# A nanobody interface with an archaeal DUF59 protein

The starting design was a 120-residue nanobody set against a DUF59 domain-containing protein from Candidatus Woesearchaeota archaeon. All structures and binding effects described here came from calculation, not experiment.

Target sequence: MISKKELIEIFEDVIDPEINIDIWTMGLIYDYKIEKDRVWIKMTFTTPTCPFGPELIEEIKSKVLNKGLEFCDIDITFEPPWKPSEDLKEMLGIVD

Starting nanobody: QVQLQESGGGLVQAGGSLRLSCAASGRTDDITMMAWFRQTPGKEREFVAAIMLSRGTTLYADSVKGRLTISRGNAKNTVSLQMNVLKPDDTAVYYCAAFGRTVGNYNTYWGQGTQVTVSS

Modelled complex:
């Protein structure tokens, strides 16, 4: 069984290649559940057309399964769309 | 629940250097990133530099690239800002910030600020 701390460390190790910030800090993880042999993850991308989406999903799954779990289920949603905080927008150079 | 203490500000001649430090204390378990912002009177606060605490990845405002360097300090949850080739335009109150992330929550904590004055 993976710990909450171990799962968050995996998220912090997964970098969005367009922004160069990890998916946890960016707020791309909307929810997760940890079970004995399984993790479920609900997450998003910065846009629905993210060209790196499949690679990011595979990286997360690989890192979770390498902890000895049997299953890693990832649900991608854009409801709600990703909405960074104002200070995060400023740090990333995002202009509305 | 998180407290930030800046130090290292002061008066310096143009072209000189300063090193700012900031230490976070309290309930710091969820802090993922620390940063420096600065503000001159009558203007909006602006971003200077940030660092991801786990990996050490850094971000910089374009106006400071190559002159200012953020790094993790010796103690846990401590960051510093090395400021080189200072210009009068760098005169501001410098604020340390820390950013906590949990599922569905994002919290920002601010220090009291430290004055940096660059004389010509």
């Amino acid at each position: 069984m993976i710990s909450k701390k171990e799962l968050i460390e995996i998220f912090e190790d997964v970098i969005d290649p367009e922004i160069n910030i990890d998916i946890w800090t960016m707020g791309l993880i909307y929810d997760y559940k940890i079970e004995k042999d399984r993790v479920w993850i609900k997450m998003t991308f910065t846009t629905p057309t993210c060209p790196f989406g499949p690679e990011l999903i595979e990286e997360i799954k690989s890192k979770v399964l390498n902890k000895g779990l049997e299953f890693c289920d990832i649900d991608i949603t854009f409801e709600p769309p990703w909405k960074p905080s104002e200070d995060l927008k400023e740090m990333l150079g995002i202009v509305d | 629940q998180v407290q930030l203490q800046e130090s290292g500000g002061g008066l310096v001649q143009a072209g000189g250097s300063l090193r700012l430090s900031c230490a976070a204390s309290g309930r710091t378990d969820d802090i993922t990133m620390m940063a420096w912002f600065r503000q001159t009177p009558g203007k909006e606060r602006e971003f200077v530099a940030a660092i991801m605490l786990s990996r050490g990845t850094t971000l910089y405002a374009d106006s400071v690239k190559g002159r200012l360097t953020i790094s993790r300090g010796n103690a846990k949850n401590t960051v510093s800002l090395q400021m080189n080739v200072l210009k009068p335009d760098d005169t501001a109150v410098y604020y340390c910030a820390a950013f906590g992330r949990t599922v569905g929550n994002y919290n920002t904590y601010w220090g009291q600020g430290t004055q940096v004055t660059v004389s010509s």

Residues are numbered sequentially along each chain, without an antibody numbering scheme. The binder's Met33, Phe37, Phe47, Leu59 and Phe99 surrounded Met91 on a target helix. From CDR1, Thr32 hydrogen-bonded to target Thr25. In CDR2, Met52 and Leu59 lay against target Ile21, while Arg55 formed a salt bridge with target Asp13. In CDR3, Arg101 and Val103 rested on target Trp24.

Each mutant was built from and compared with the template, the best design up to that point.

## Around target Ile21, Trp24 and Thr25

Predicted affinity following T32P and T57E turned out much lower. Proline lacks the hydroxyl of binder Thr32, and the hydrogen bond to target Thr25 disappeared as the binder shifted. Glu57 also brought a negative charge close to target Asp22. Either change could have been responsible.

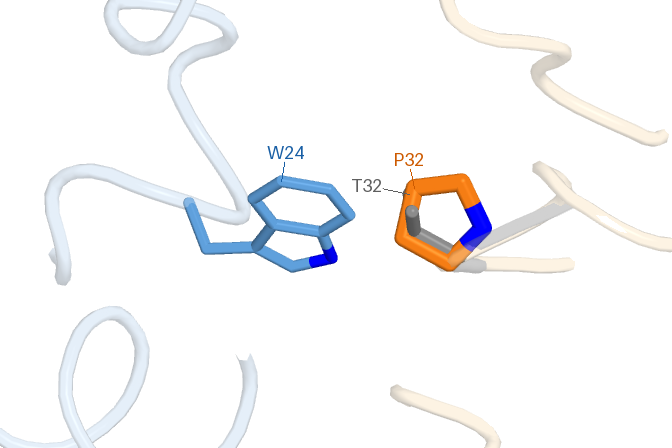
T32P near target Trp24, with the old binder overlaid on the new pose, the old side chain in gray, the new in orange and target residues in blue. In every panel, a dashed line is a polar contact in that particular model; the discussion ignores those that don't recur across predictions.

L59Y with T102I rendered the binder far less sticky in the model, with no reliable pose. Binder Leu59 had fitted against target Ile21 and Met91, where a larger, more polar tyrosine may have been hard to accommodate. Binder Thr102 had only grazed target Trp24.

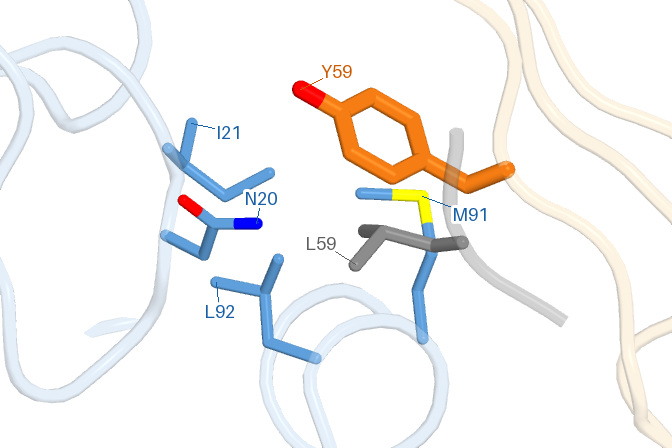
L59Y with target Asn20, Ile21, Met91 and Leu92.

The T32Y/V103I mutant was predicted to bind much less tightly than the template, and its placement was uncertain. Both substitutions added bulk, one at the hydrogen bond to target Thr25, the other where binder Val103 met target Trp24 and Tyr32. Crowding at either site was plausible.

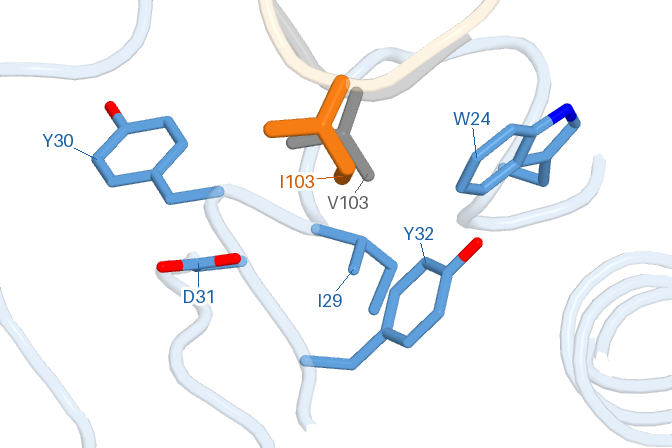
V103I with target Trp24 and Ile29 through Tyr32.

## The acidic helix and the Trp24 patch

The R55E/R101Q mutant was expected to show far weaker binding, and no dependable complex emerged. R55E reversed the charge that had paired with target Asp13. R101Q shortened a side chain that had lain along target Trp24 and Gly27 and hydrogen-bonded to the Thr25 backbone. Their costs could not be separated.

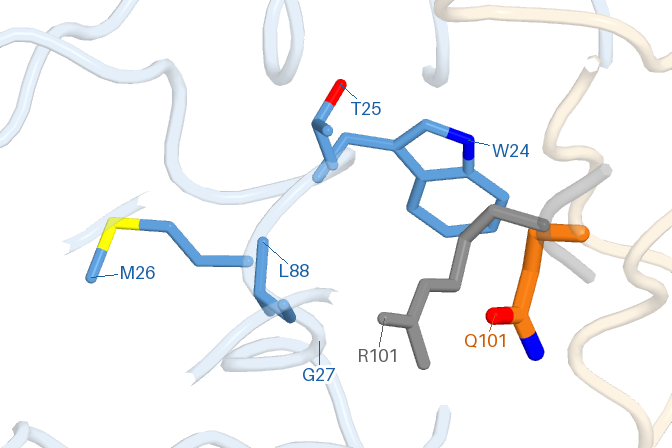
R101Q overlaid on the template's pose, with target Trp24 through Gly27 and Leu88.

Computed affinity after S54D alone fell sharply, leaving no trustworthy pose. Binder Ser54 had touched target Glu12, next to Asp13, so the added carboxylate was probably repelled by this acidic surface.

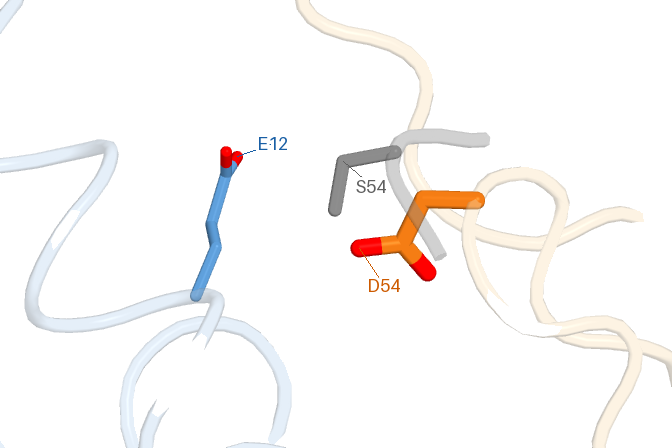
S54D beside target Glu12.

M52Q with R101L made the binder much less sticky in the prediction. Gln52 traded methionine's packing on target Ile21 and Thr25 for hydrogen bonds to Asp22 and Thr25. Leu101 touched target Thr25 and Gly27 but lost arginine's Trp24 contact and backbone hydrogen bond. The new polar contacts apparently did not repay these losses.

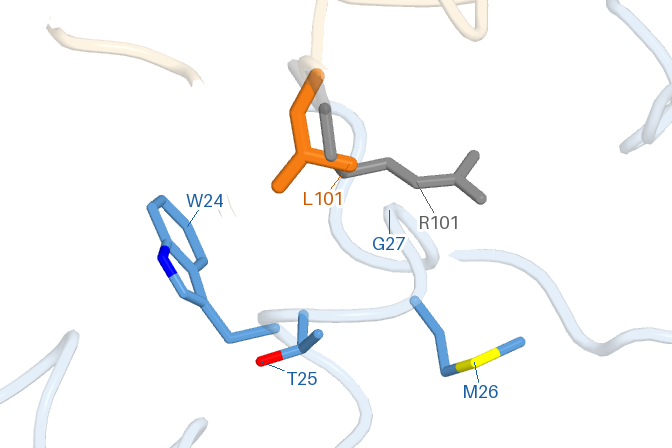
R101L with target Trp24 through Gly27, the old binder overlaid on the new pose.

## CDR3 and the Met91 helix

The modelled complex with F99L and T108G was far weaker than the template's and had no well-defined pose. Binder Phe99 had covered target Asp87 and Met91, and Thr108 had hydrogen-bonded to Asp87. Removing both ring and hydroxyl probably loosened the grip on this helix.

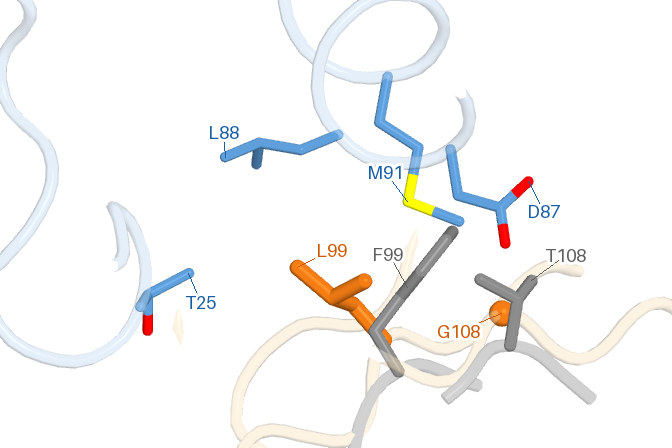
F99L and T108G with target Thr25, Asp87, Leu88 and Met91.

The S54T/Y106D mutant was expected to bind more weakly. Thr54 still touched target Glu12, and Asp106 replaced tyrosine's packing on target Ser85 with hydrogen bonds and a Leu88 contact. However, the binder shifted, Val103 left target Trp24 and Tyr32, and Arg101 lost its bond to target Thr25. Those losses may have outweighed the local gain.

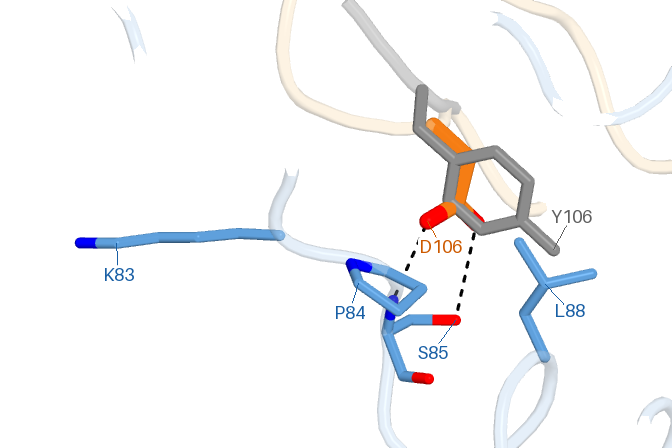
Y106D with target Lys83, Pro84, Ser85 and Leu88, the old binder overlaid on the new pose.

Predicted affinity following T102I alone was lower. Threonine had scarcely reached target Trp24, and isoleucine made no lasting contact, yet the pose moved and binder Arg101 lost its bond to target Thr25. An effect on loop shape was possible. The drop was smaller than with L59Y present, suggesting that Tyr59 had carried its own cost.

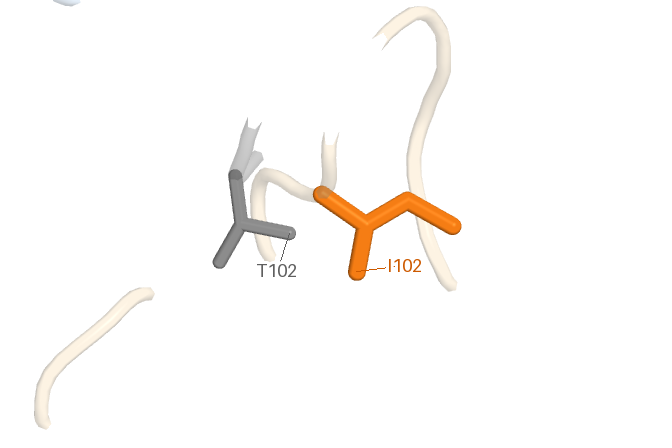
T102I, with the old binder overlaid on the new pose and no target residue close enough to draw.

A35V left the modelled binder less sticky. Valine pressed on target Met91, which alanine had only brushed, but binder Phe99 lost Met91 and Phe47 lost its backbone hydrogen bond to target Glu90. Despite a new salt bridge from binder Arg45 to Glu90, the extra bulk seemed to displace more useful contacts.

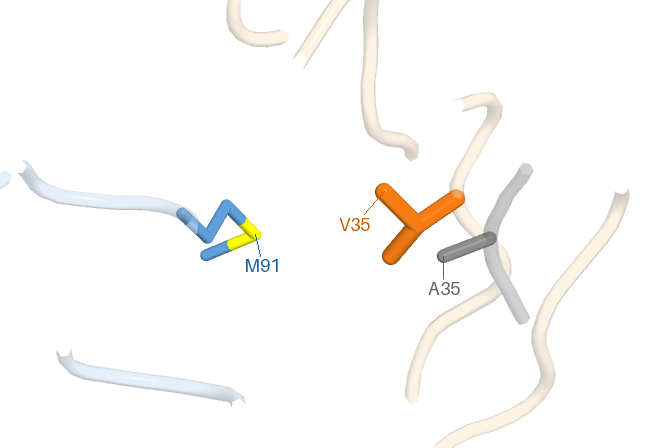
A35V against target Met91.

## Target helices and the Asp31 strand

The S54R mutant was predicted to bind more tightly and became the template. Where serine had merely touched target Glu12, arginine lay along Glu9 and Glu12 and formed salt bridges with Glu9 and Asp13. A long, positive side chain evidently suited the acidic helix, consistent with the opposite result for aspartate.

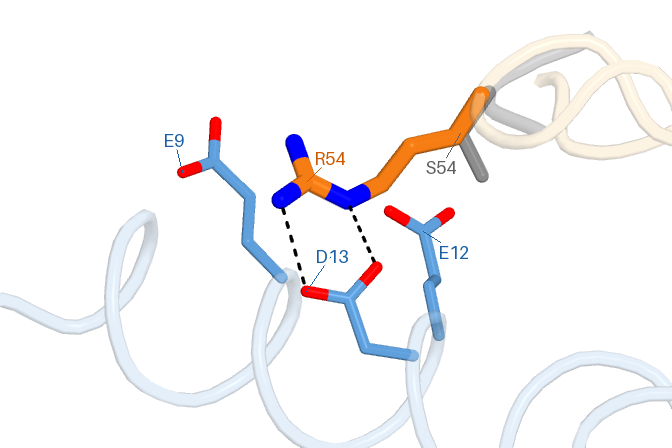
S54R with target Glu9, Glu12 and Asp13.

Adding T32A and V103R was expected to weaken binding greatly. Arg103 gained a salt bridge with target Asp31 and kept the Tyr32 contact, but gave up Trp24. Ala32 could not hydrogen-bond to target Thr25, and binder Arg101 lost its bond there too. One new charge pair apparently could not compensate.

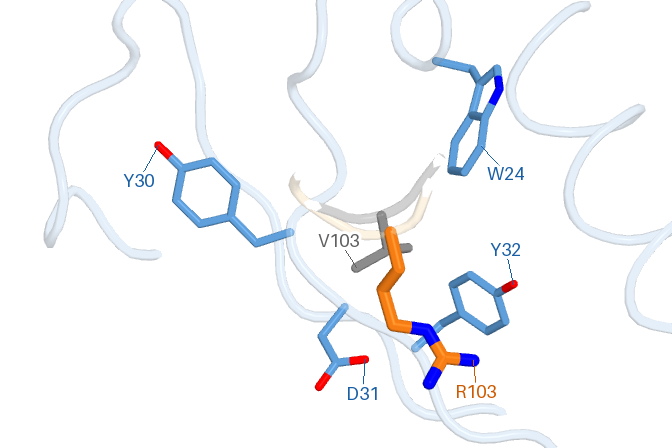
V103R with target Trp24, Tyr30, Asp31 and Tyr32.

Computed affinity following T32S turned out lower. Serine preserved the hydrogen bond to target Thr25, and other contacts changed modestly, offering no clear explanation. Threonine's methyl group may have helped to seat the hydroxyl.

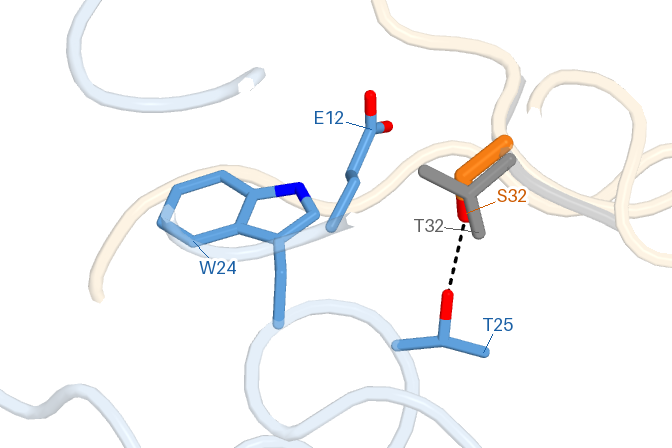
T32S with target Glu12, Trp24 and Thr25.

## The Asn20 loop and the flanks of CDR3

T57N with G100S made the binder stickier in the prediction, and both were carried forward. Threonine had hardly touched target Asn20, whereas Asn57 hydrogen-bonded to its backbone, and the backbone of binder Thr58 added another bond to Asn20. Position 100 made no steady contact before or after, although serine could have influenced the loop's shape.

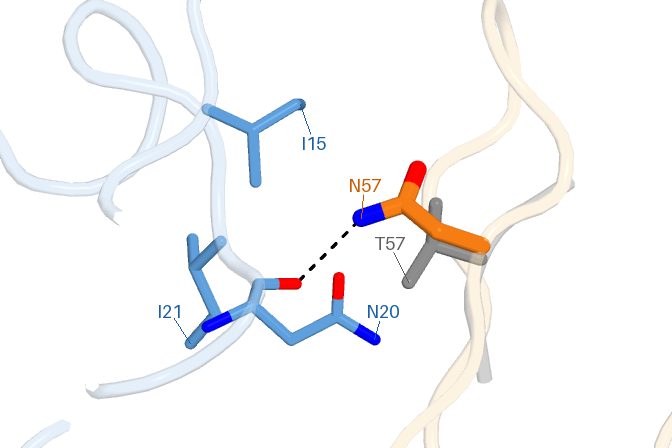
T57N with target Ile15, Asn20 and Ile21.

The N107T mutant was predicted to bind about as tightly as the template and was not kept. Neither side chain engaged the target consistently, which probably explained the indifference.

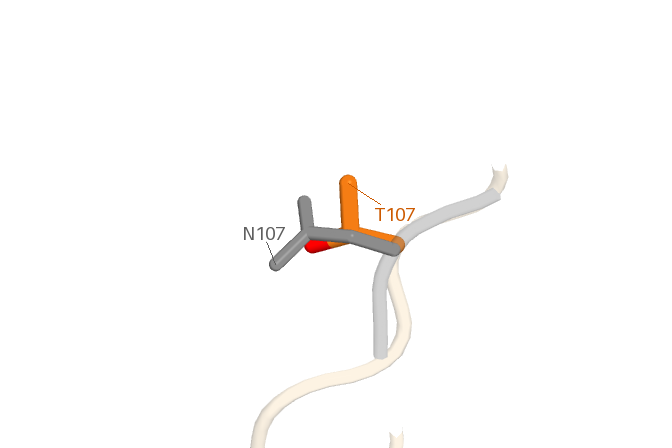
N107T, with no target residue close enough to draw.

The N57P/Y106G mutant was expected to show stronger binding and became the template. Pro57 exchanged the hydrogen bond to target Asn20 for nonpolar packing on Ile21, while Gly106 gave up tyrosine's hydrogen bond and packing at target Ser85. Binder Met33 now reached target Leu92, and Ala35 settled on Met91. A rigid proline or the removal of a bulky ring may have improved the seating, but neither was tested alone.

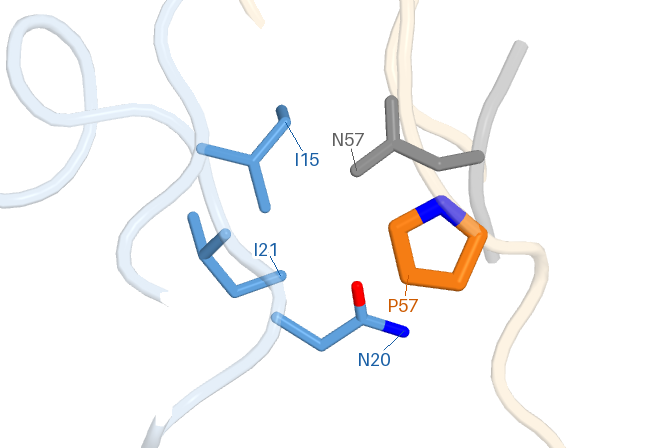
N57P with target Ile15, Asn20 and Ile21.

## The faces over Trp24 and Met91

Predicted affinity following R101N and T102S was much lower, with no credible pose. Asparagine was probably too short to reproduce arginine's packing across target Trp24, Thr25 and Gly27 and its backbone hydrogen bond. Thr102 had barely met the target, but its replacement might also have mattered.

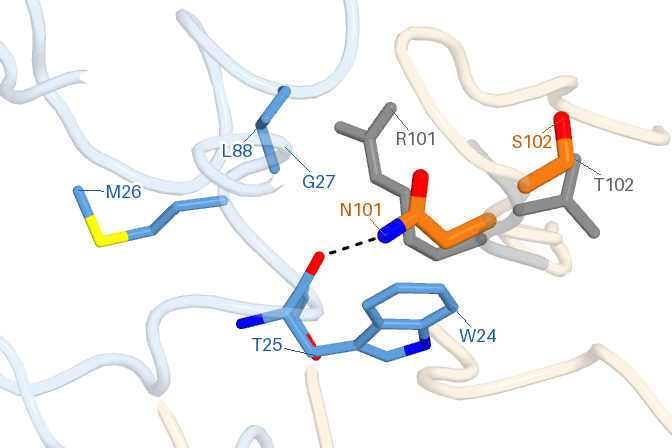
R101N and T102S with target Trp24 through Gly27 and Leu88.

A35P with V103T rendered the binder far less sticky in the model. Pro35 still touched target Met91, and Thr103 still touched Trp24 and Tyr32, while binder Met33 and Phe47 lost target Leu92. The contacts explained little of so large a drop. Proline may have distorted its strand, or threonine's hydroxyl may have suited the aromatic patch poorly.

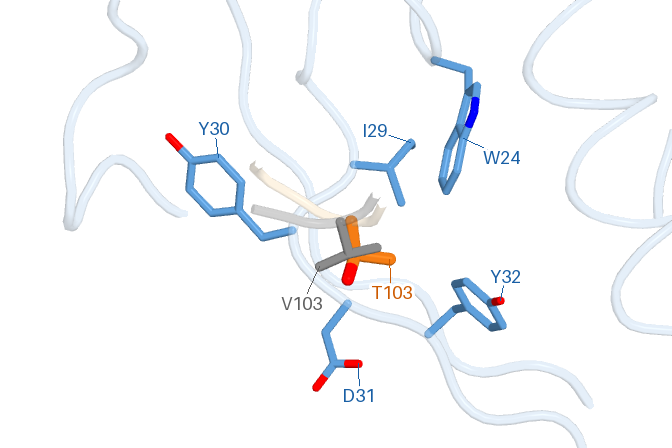
V103T with target Trp24 and Ile29 through Tyr32.

## The interface as a whole

The best design was the N57P/Y106G mutant, which differed from the start by S54R, T57P, G100S and Y106G. It had a confidently modelled interface and was predicted to bind far better than the starting nanobody.

Final nanobody: QVQLQESGGGLVQAGGSLRLSCAASGRTDDITMMAWFRQTPGKEREFVAAIMLRRGPTLYADSVKGRLTISRGNAKNTVSLQMNVLKPDDTAVYYCAAFSRTVGNGNTYWGQGTQVTVSS

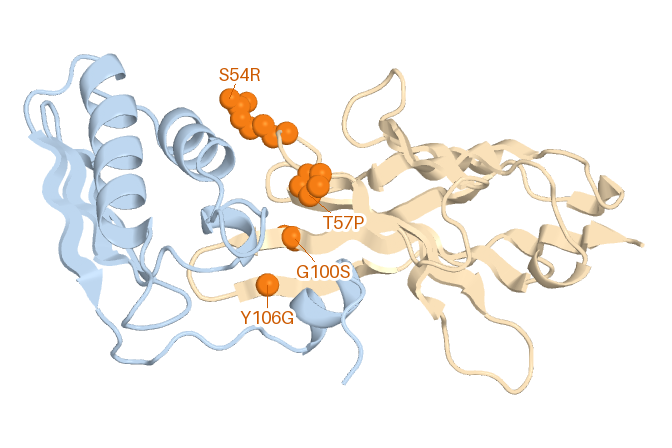
The final complex, with the target in pale blue, the binder in pale orange and side chains that differ from the start as orange spheres.

The predictions favored a nonpolar cradle for target Met91 and Leu92, built from binder Met33, Phe37, Phe47, Leu59 and Phe99, with a small alanine at 35. Target Ile21 was well served by binder Met52 and Pro57, and Asp87 by Thr108. Around target Trp24 and Thr25, the preferred binder residues were threonine at 32, a long arginine at 101 and a compact valine at 103, although the last two were only ever changed alongside other positions. The acidic helix bearing Glu9, Glu12 and Asp13 favored arginine at binder position 54, beside Arg55.

The predictions disfavored acidic residues at binder position 54 and probably at 55 and 57, extra bulk at 35, isoleucine at 102, and even serine in place of Thr32. New hydrogen bonds or salt bridges did not help when they came at the expense of the binder's hold on target Trp24 and Thr25.